# Nanobody substitutions against a PemK/MazF family toxin

The target is a type II toxin-antitoxin system PemK/MazF family toxin from the Terrabacteria group.

Target sequence: MSQLLRGRIYRALPAGFDVDHYFVVVSNNARNRALPSVLAVRLTTRPKPVLSSIVEIPPDEVLSGRAVCDDVYELWDDEVRQDVGALSPATIRAIGEGLQAALGL

Starting nanobody, numbered sequentially along the chain: EVQLVESGGGQVETGGSLRLSCQASGSTSSIVTSAWFRQRPGKEREFVATIIIKDGSTTYGSSVKGRFTISRDNAKSTVYLQMNSLKPEDTAVYYCYARYGRDQSWGQGTQVTVSS

Computed backbone of the complex, before any changes:
């Protein structure tokens, strides 16, 4: 099943994109091991409005910028180009809060 | 429903060449994407090359571009990785991958060892 892991950042080219983008996997690993694809949130360095669903990634992380929890994508192993590295547990929790805000949970 | 078996791994000197094969069996007509990945000692599994079955378009990892070529033989349901100008850094277990419908399969892996 999928080799991709929650909390890791991947550079990837999923369906609907014409250039590589960065994604953080947010789906839980038990589900990731049981299914062929994962769920991920797009990362960006572009300016964004201040929303609880748009989570700042601190500059001391492996990649800084913003996780746009409003942008959830399916990601397949064959779409991944680079494993960039893991976010800290604190940042993963902040992204989880952003997902709750985006989804009204 | 798709099984993948790699072959062609082995030992080779720096500058040498190897050709890996990935034989697919089962529901092979449903395969939409084939790929090669590798896992170097102490590293995460990394992308090597992808081929889209429909149009034959290919993409390569930056560290192998110009040296490795992915290709396919539809009649044999086989995907190849031609590895030229091999370096010690290419030492890894190489995995074949196929995406088919809403599913995917991995091969067992084949060891490539490049000696100096």
């Amino acid at each position: 099943m999928s080799q991709l892991l929650r909390g890791r950042i991947y550079r990837a080219l999923p369906a609907g994109f014409d250039v590589d983008h960065y994604f953080v996997v947010v789906s839980n690993n038990a589900r990731n091991r049981a299914l062929p694809s994962v769920l991920a949130v797009r990362l960006t360095t572009r300016p964004k409005p201040v929303l609880s669903s748009i989570v700042e990634i601190p500059p001391d992380e492996v990649l800084s910028g913003r996780a746009v929890c409003d942008d959830v994508y399916e990601l397949w192993d064959d779409e991944v180009r680079q494993d960039v590295g893991a976010l800290s547990p604190a940042t993963i929790r902040a992204i989880g809060e952003g997902l709750q805000a985006a989804l009204g949970l | 429903e798709v099984q993948l078996v790699e072959s062609g791994g082995g030992q080779v000197e720096t500058g040498g060449s190897l050709r890996l094969s990935c034989q697919a069996s089962g529901s092979t007509s449903s395969i939409v994407t084939s790929a090669w990945f590798r896992q170097r000692p102490g590293k995460e599994r990394e992308f090597v090359a992808t081929i889209i079955i429909k149009d034959g378009s290919t993409t390569y990892g930056s560290s192998v571009k110009g040296r490795f070529t992915i290709s396919r033989d539809n009649a044999k349901s086989t995907v190849y990785l031609q590895m030229n100008s091999l370096k010690p850094e290419d030492t890894a277990v190489y995995y074949c991958y196929a995406r088919y419908g809403r599913d995917q399969s991995w091969g067992q892996g084949t060891q490539v060892t490049v000696s100096s």

All structures and binding outcomes here are computational estimates, and none has been measured.

## R99M and Q104F

In the binder's CDR3, R99 forms salt bridges with the target's D78 and E79 and lies against W76. Its neighbor Q104 hydrogen-bonds to the target's D77 and the backbone of M1 and P36. What follows from R99M with Q104F?

The mutant is a much poorer predicted binder, with no reliable pose, so the starting design remains the parent sequence. Neither hydrophobic replacement can supply those polar bonds, though either loss could be responsible.

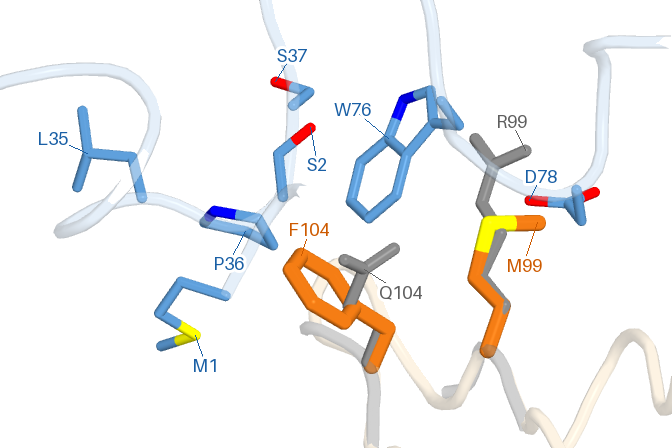
R99M and Q104F near the target's M1, P36, W76 and D78, with old side chains gray, new ones orange and target residues blue. Here and below, any dashes link polar atoms that lie close in one sampled model; the text counts only contacts that most of the models share.

## T59G and Y97G

The binder's T59, in CDR2, rests against the target's R81. Y97, in CDR3, lies against the target's D77 and D78 and hydrogen-bonds to D78. How does T59G with Y97G fare?

It is a far poorer predicted binder and cannot be placed with confidence. Glycine has no side chain, so both substitutions probably leave gaps.

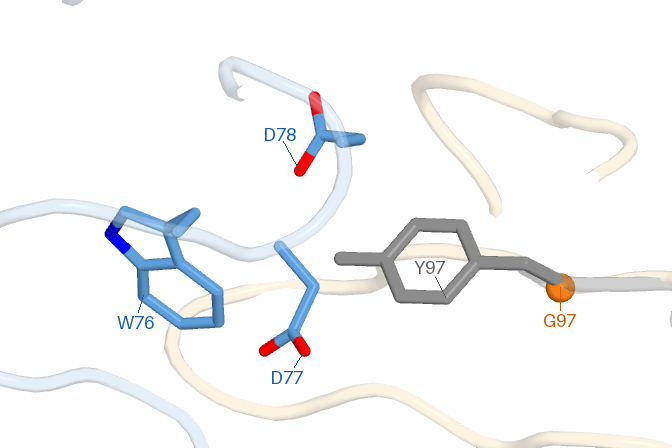
Y97G beside the target's W76, D77 and D78.

## Y97F and R102Y

Y97F removes the hydroxyl from the binder's ring beside target D78, while R102Y replaces a CDR3 arginine paired with target E74. What is the result?

A much poorer predicted binder emerges, its pose uncertain. Losing the hydrogen bond, the salt bridge or both may explain it.

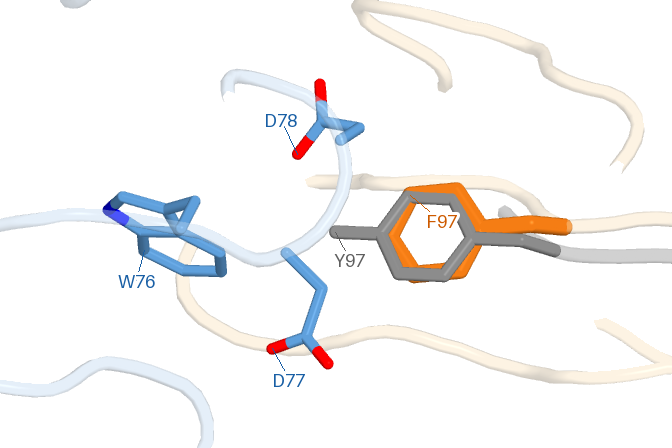
Y97F with the target's W76, D77 and D78.

## T33I

The binder's T33, in CDR1, touches the target's D78. What does the larger, nonpolar side chain of T33I do?

This mutant is a better predicted binder and becomes the parent sequence. I33 still touches D78, so no new partner explains the gain. Isoleucine branches like threonine and may simply fill the space more snugly.

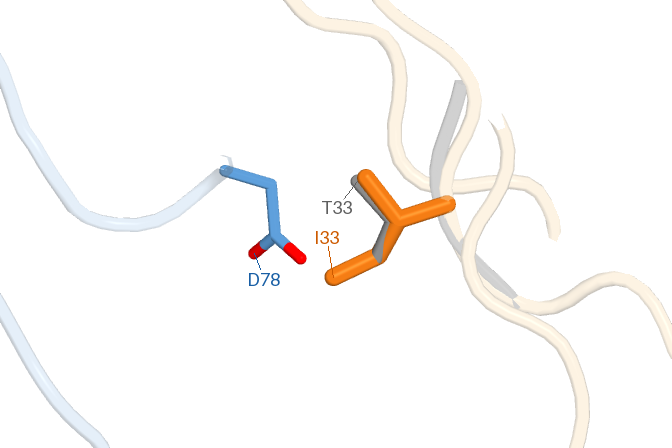
T33I next to the target's D78.

## Y97W and R99Y

Binder residues Y97 and R99 both make polar bonds to target D78, and R99 also reaches E79 and W76. How do Y97W and R99Y perform together?

They give a far poorer predicted binder with no dependable pose. The new rings are bulky and uncharged, which probably suits this acidic patch badly.

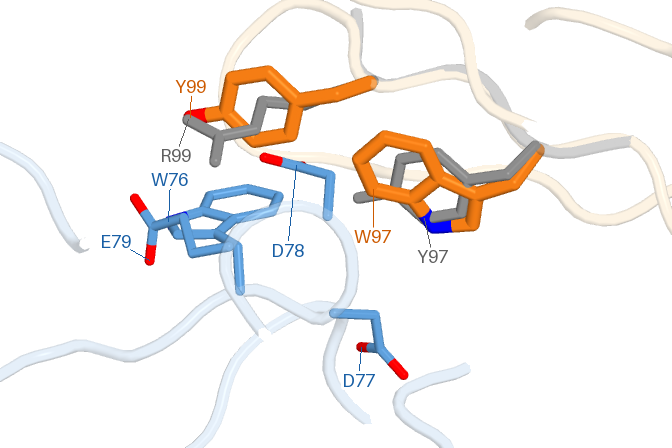
Y97W and R99Y near the target's W76, D77, D78 and E79.

## Y97W

What happens with Y97W alone, which changes the binder's contact with target D77 and D78 but keeps R99?

Again the mutant is a much poorer predicted binder, and its placement is unresolved. Tryptophan can donate a hydrogen bond, but its wider ring and differently placed donor probably cannot reproduce tyrosine's fit.

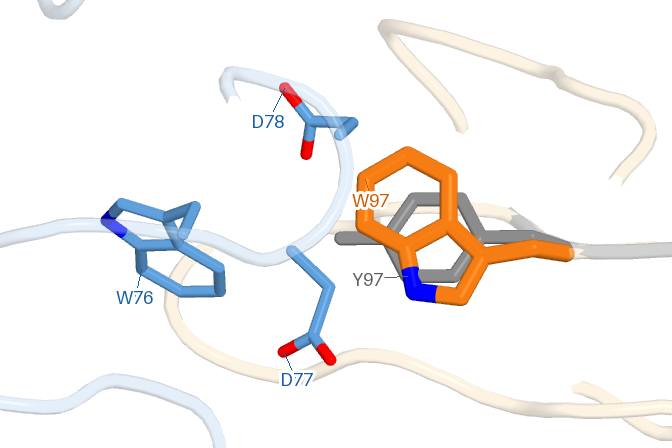
Y97W alongside the target's W76, D77 and D78.

## Y97R

Y97R puts a positive charge where the binder's tyrosine meets the target's acidic D77 and D78. How does that compare with the parent sequence?

It is a far poorer predicted binder, without a trustworthy pose. Opposite charge is not enough, which suggests that the site depends on tyrosine's shape.

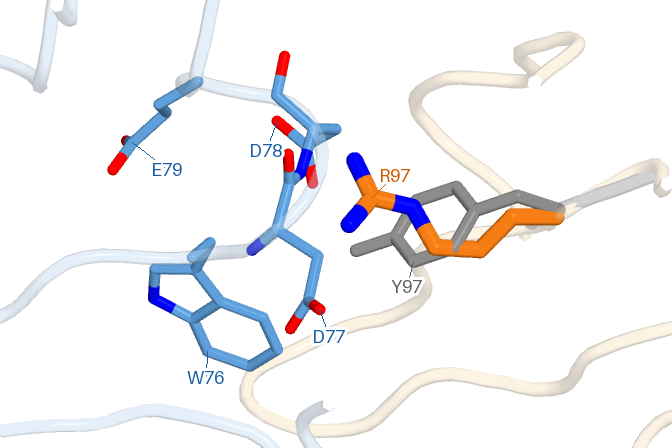
Y97R near the target's W76, D77, D78 and E79.

## D103I and Q104M

In CDR3, the binder's D103 only grazes target M1, P36 and W76, while Q104 hydrogen-bonds to M1, P36 and D77. What comes of D103I with Q104M?

The pair makes a much poorer predicted binder with no settled pose. Methionine may fit badly, or the loop may need its aspartate; this mutant cannot separate the two.

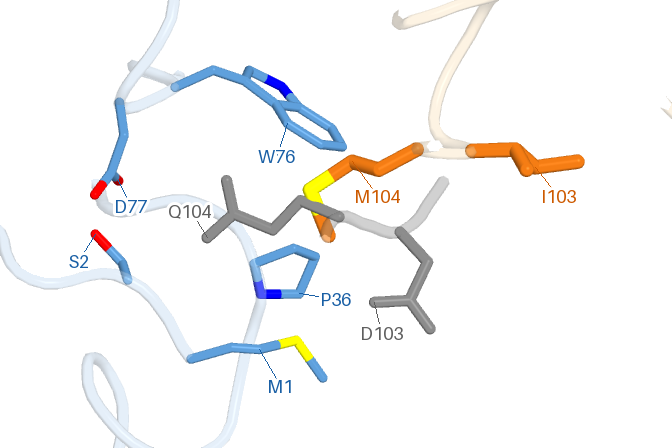
D103I and Q104M near the target's M1, P36, W76 and D77.

## Y97F, R99V and R102K

The binder's Y97 bonds to target D78, R99 to D78 and E79, and R102 to E74. What is expected from Y97F, R99V and R102K?

This is a far poorer predicted binder, and no firm pose emerges. Lysine keeps one positive charge, but the other substitutions remove both polar links to D78, a plausible cause.

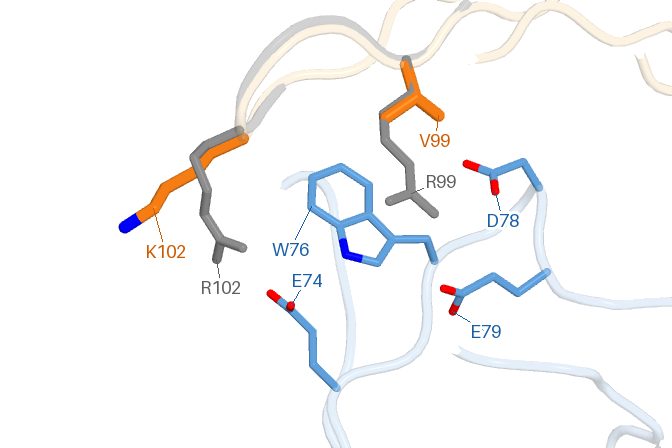
R99V and R102K with the target's E74, W76, D78 and E79.

## R99P

The binder's R99 spans target W76, D78 and E79. What does R99P do by itself?

One substitution suffices to make a much poorer predicted binder of uncertain placement. Proline gives up the salt bridges and also constrains the backbone, so lost charge and a distorted CDR3 are both possible reasons.

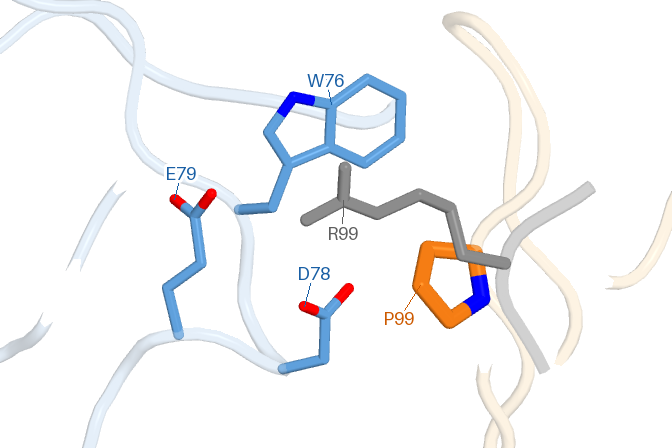
R99P beside the target's W76, D78 and E79.

## I33L, G101R and D103Y

Binder residue I33 touches target D78. In CDR3, G101 brushes target W76, and D103 brushes M1, P36 and W76. How do I33L, G101R and D103Y fare?

The mutant is a far poorer predicted binder and lacks a reliable pose. Such light contacts explain little, although added bulk could crowd W76 or reshape the loop.

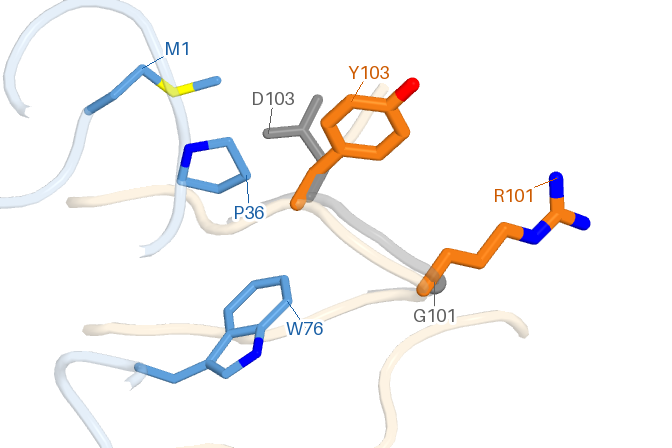
G101R and D103Y near the target's M1, P36 and W76.

## R99W and R102P

The binder's R99 pairs with target D78 and E79, and R102 with E74. What happens with R99W and R102P?

The result is a much poorer predicted binder whose position is unclear. Neither replacement can form a salt bridge, and proline may also bend CDR3 unfavorably.

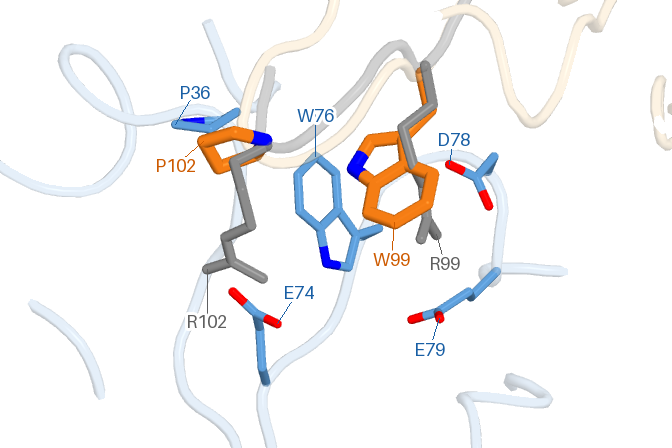
R99W and R102P near the target's E74, W76, D78 and E79.

## I33T, D55N and Q104V

I33T restores the binder's threonine beside target D78. D55N alters a CDR2 residue with no lasting target contact, and Q104V replaces the glutamine bonded to target M1, P36 and D77. What is the net effect?

The mutant is a better predicted binder, and all three substitutions enter the parent sequence. T33 still touches D78, N55 has no steady partner, and V104 nestles against M1, P36 and W76. Elsewhere, binder F37 gains contact with target D77, binder T59 touches target R81, and binder E44 is no longer close to the like-charged target D83.

Compact valine may suit this nonpolar patch better than the longer phenylalanine and methionine tried earlier, but none was tested alone. Glutamine's hydrogen bonds are evidently dispensable in this combination.

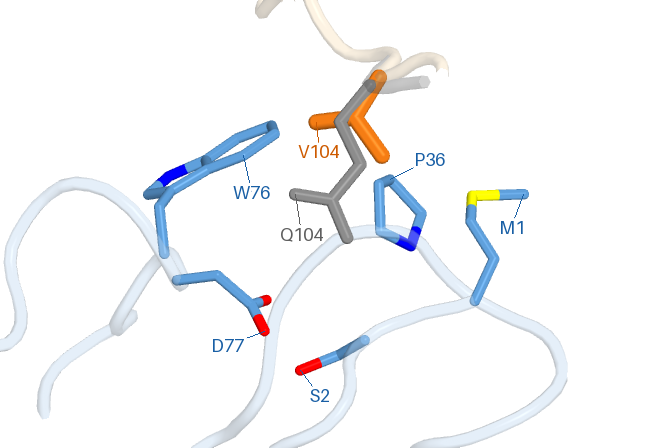
Q104V with the target's M1, P36, W76 and D77.

## V32E and T33I

In the binder's CDR1, V32 has no persistent target contact and T33 touches target D78. What do V32E and T33I bring?

They yield a better predicted binder, which becomes the parent sequence. E32 finds no steady partner and I33 keeps the D78 contact. Isoleucine helped alone before, making it the likelier contributor, though an effect of E32 cannot be excluded.

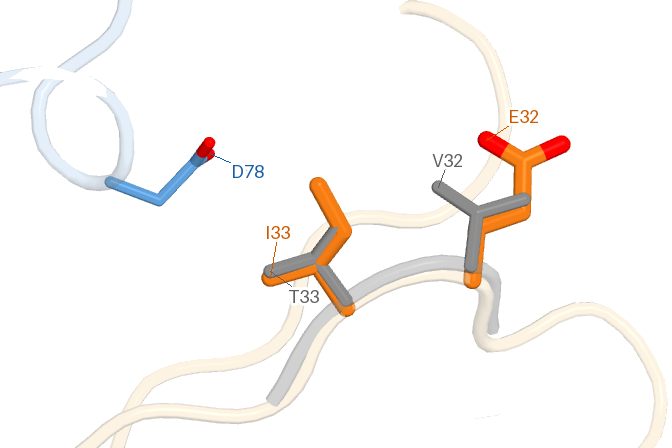
V32E and T33I near the target's D78.

## T59Q and Y97V

Binder T59 meets target R81, and Y97 lies across target D77 and D78. How does T59Q with Y97V compare?

It is a far poorer predicted binder, with no convincing pose. Valine lacks tyrosine's reach and hydroxyl, which could explain the loss whatever glutamine does.

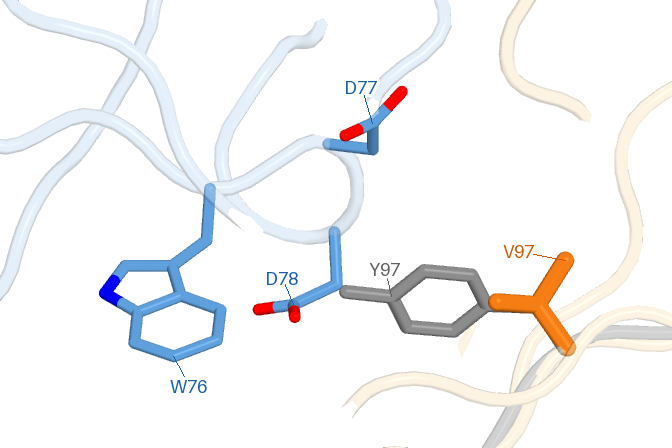
Y97V beside the target's W76, D77 and D78.

## T50N, Y97F and D103M

The binder's T50, in CDR2, skims target D78 and R81. Y97 bonds to D78, and D103 skims M1, P36 and W76. What follows from T50N, Y97F and D103M?

This mutant is a much poorer predicted binder and cannot be placed reliably. Every mutant carrying Y97F has fared this way, pointing to the missing hydroxyl, though it always comes with other substitutions.

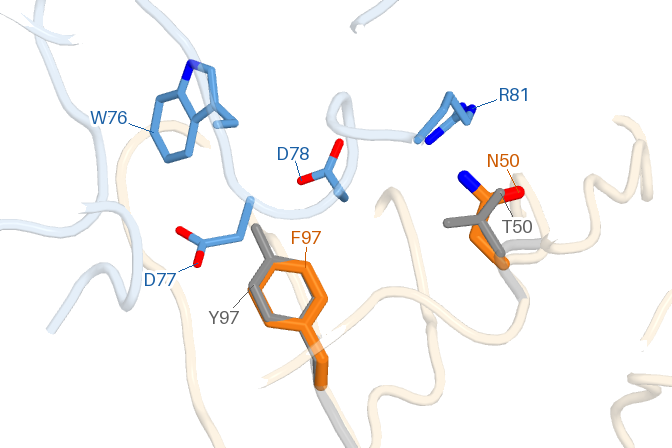
T50N and Y97F near the target's W76, D77, D78 and R81.

## Y97N

Y97N offers a small polar amide in place of the binder's ring against target D77 and D78. What is the outcome?

A far poorer predicted binder results, its pose undetermined. Asparagine can donate hydrogen bonds but is probably too short to stand in for tyrosine.

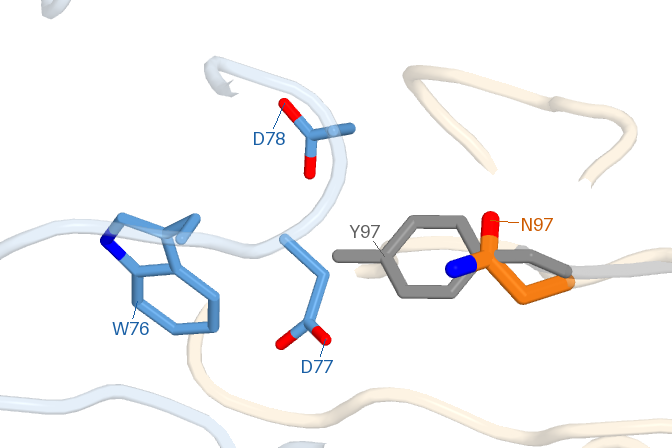
Y97N with the target's W76, D77 and D78.

## R99E and R102F

Binder R99 pairs with target D78 and E79, R102 pairs with E74, and both now lie against W76. What do R99E and R102F do?

They make a much poorer predicted binder with no credible pose. Glutamate probably repels the acidic patch, and phenylalanine cannot pair with E74.

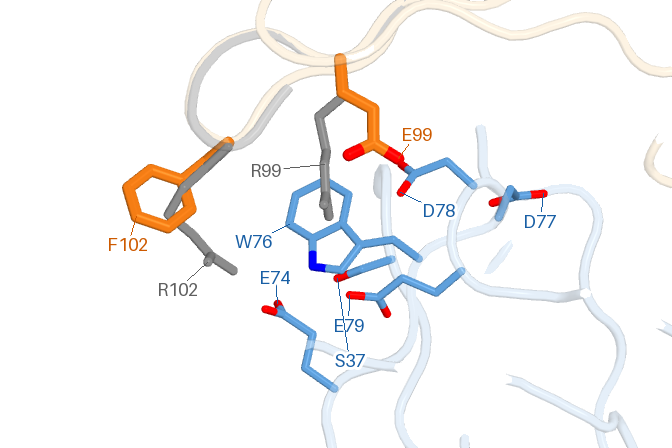
R99E and R102F near the target's E74, W76, D78 and E79.

## The final design and what the target wants

The best design carries V32E, T33I, D55N and Q104V. It is a far better predicted binder than the start, and its interface is modelled with confidence.

Final sequence: EVQLVESGGGQVETGGSLRLSCQASGSTSSIEISAWFRQRPGKEREFVATIIIKNGSTTYGSSVKGRFTISRDNAKSTVYLQMNSLKPEDTAVYYCYARYGRDVSWGQGTQVTVSS

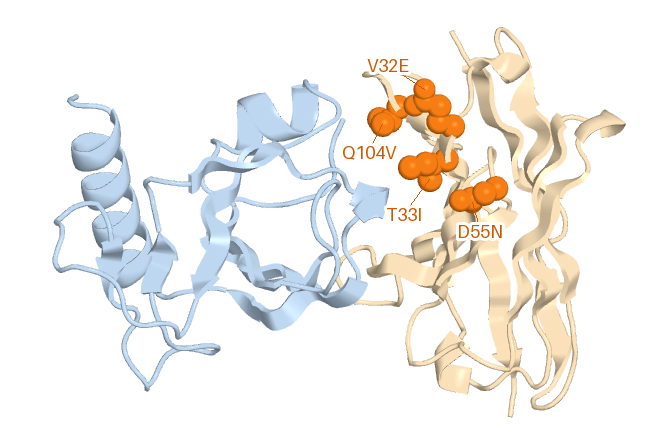
The final complex, with the target pale blue, the binder pale orange and side chains that differ from the start as orange spheres.

The predictions favor a binder built around the target's stretch from E74 to E79. Binder position 97 wants tyrosine, with a ring against D77 and D78 and a hydrogen bond to D78. Arginines at 99 and 102 match the acidic D78, E79 and E74 while flanking W76, although R102 is never changed alone.

Around this core, the predictions favor branched, nonpolar side chains: isoleucine at 33 against target D78 and, less certainly, valine at 104 against M1, P36 and W76. The binder's framework adds F37 against target D77, R45 against Q3, and W106 against Q3 and D77 with a hydrogen bond to the M1 backbone. Binder F47 and T59 cover target R81. E32 and N55 are carried along without a demonstrated role.

The predictions argue against replacing Y97, even with another aromatic or hydrogen-bonding residue, and against removing or reversing the charge at 99. Proline in CDR3 and bulky side chains at 101, 103 or 104 also call for caution, though most of that evidence comes from combined substitutions.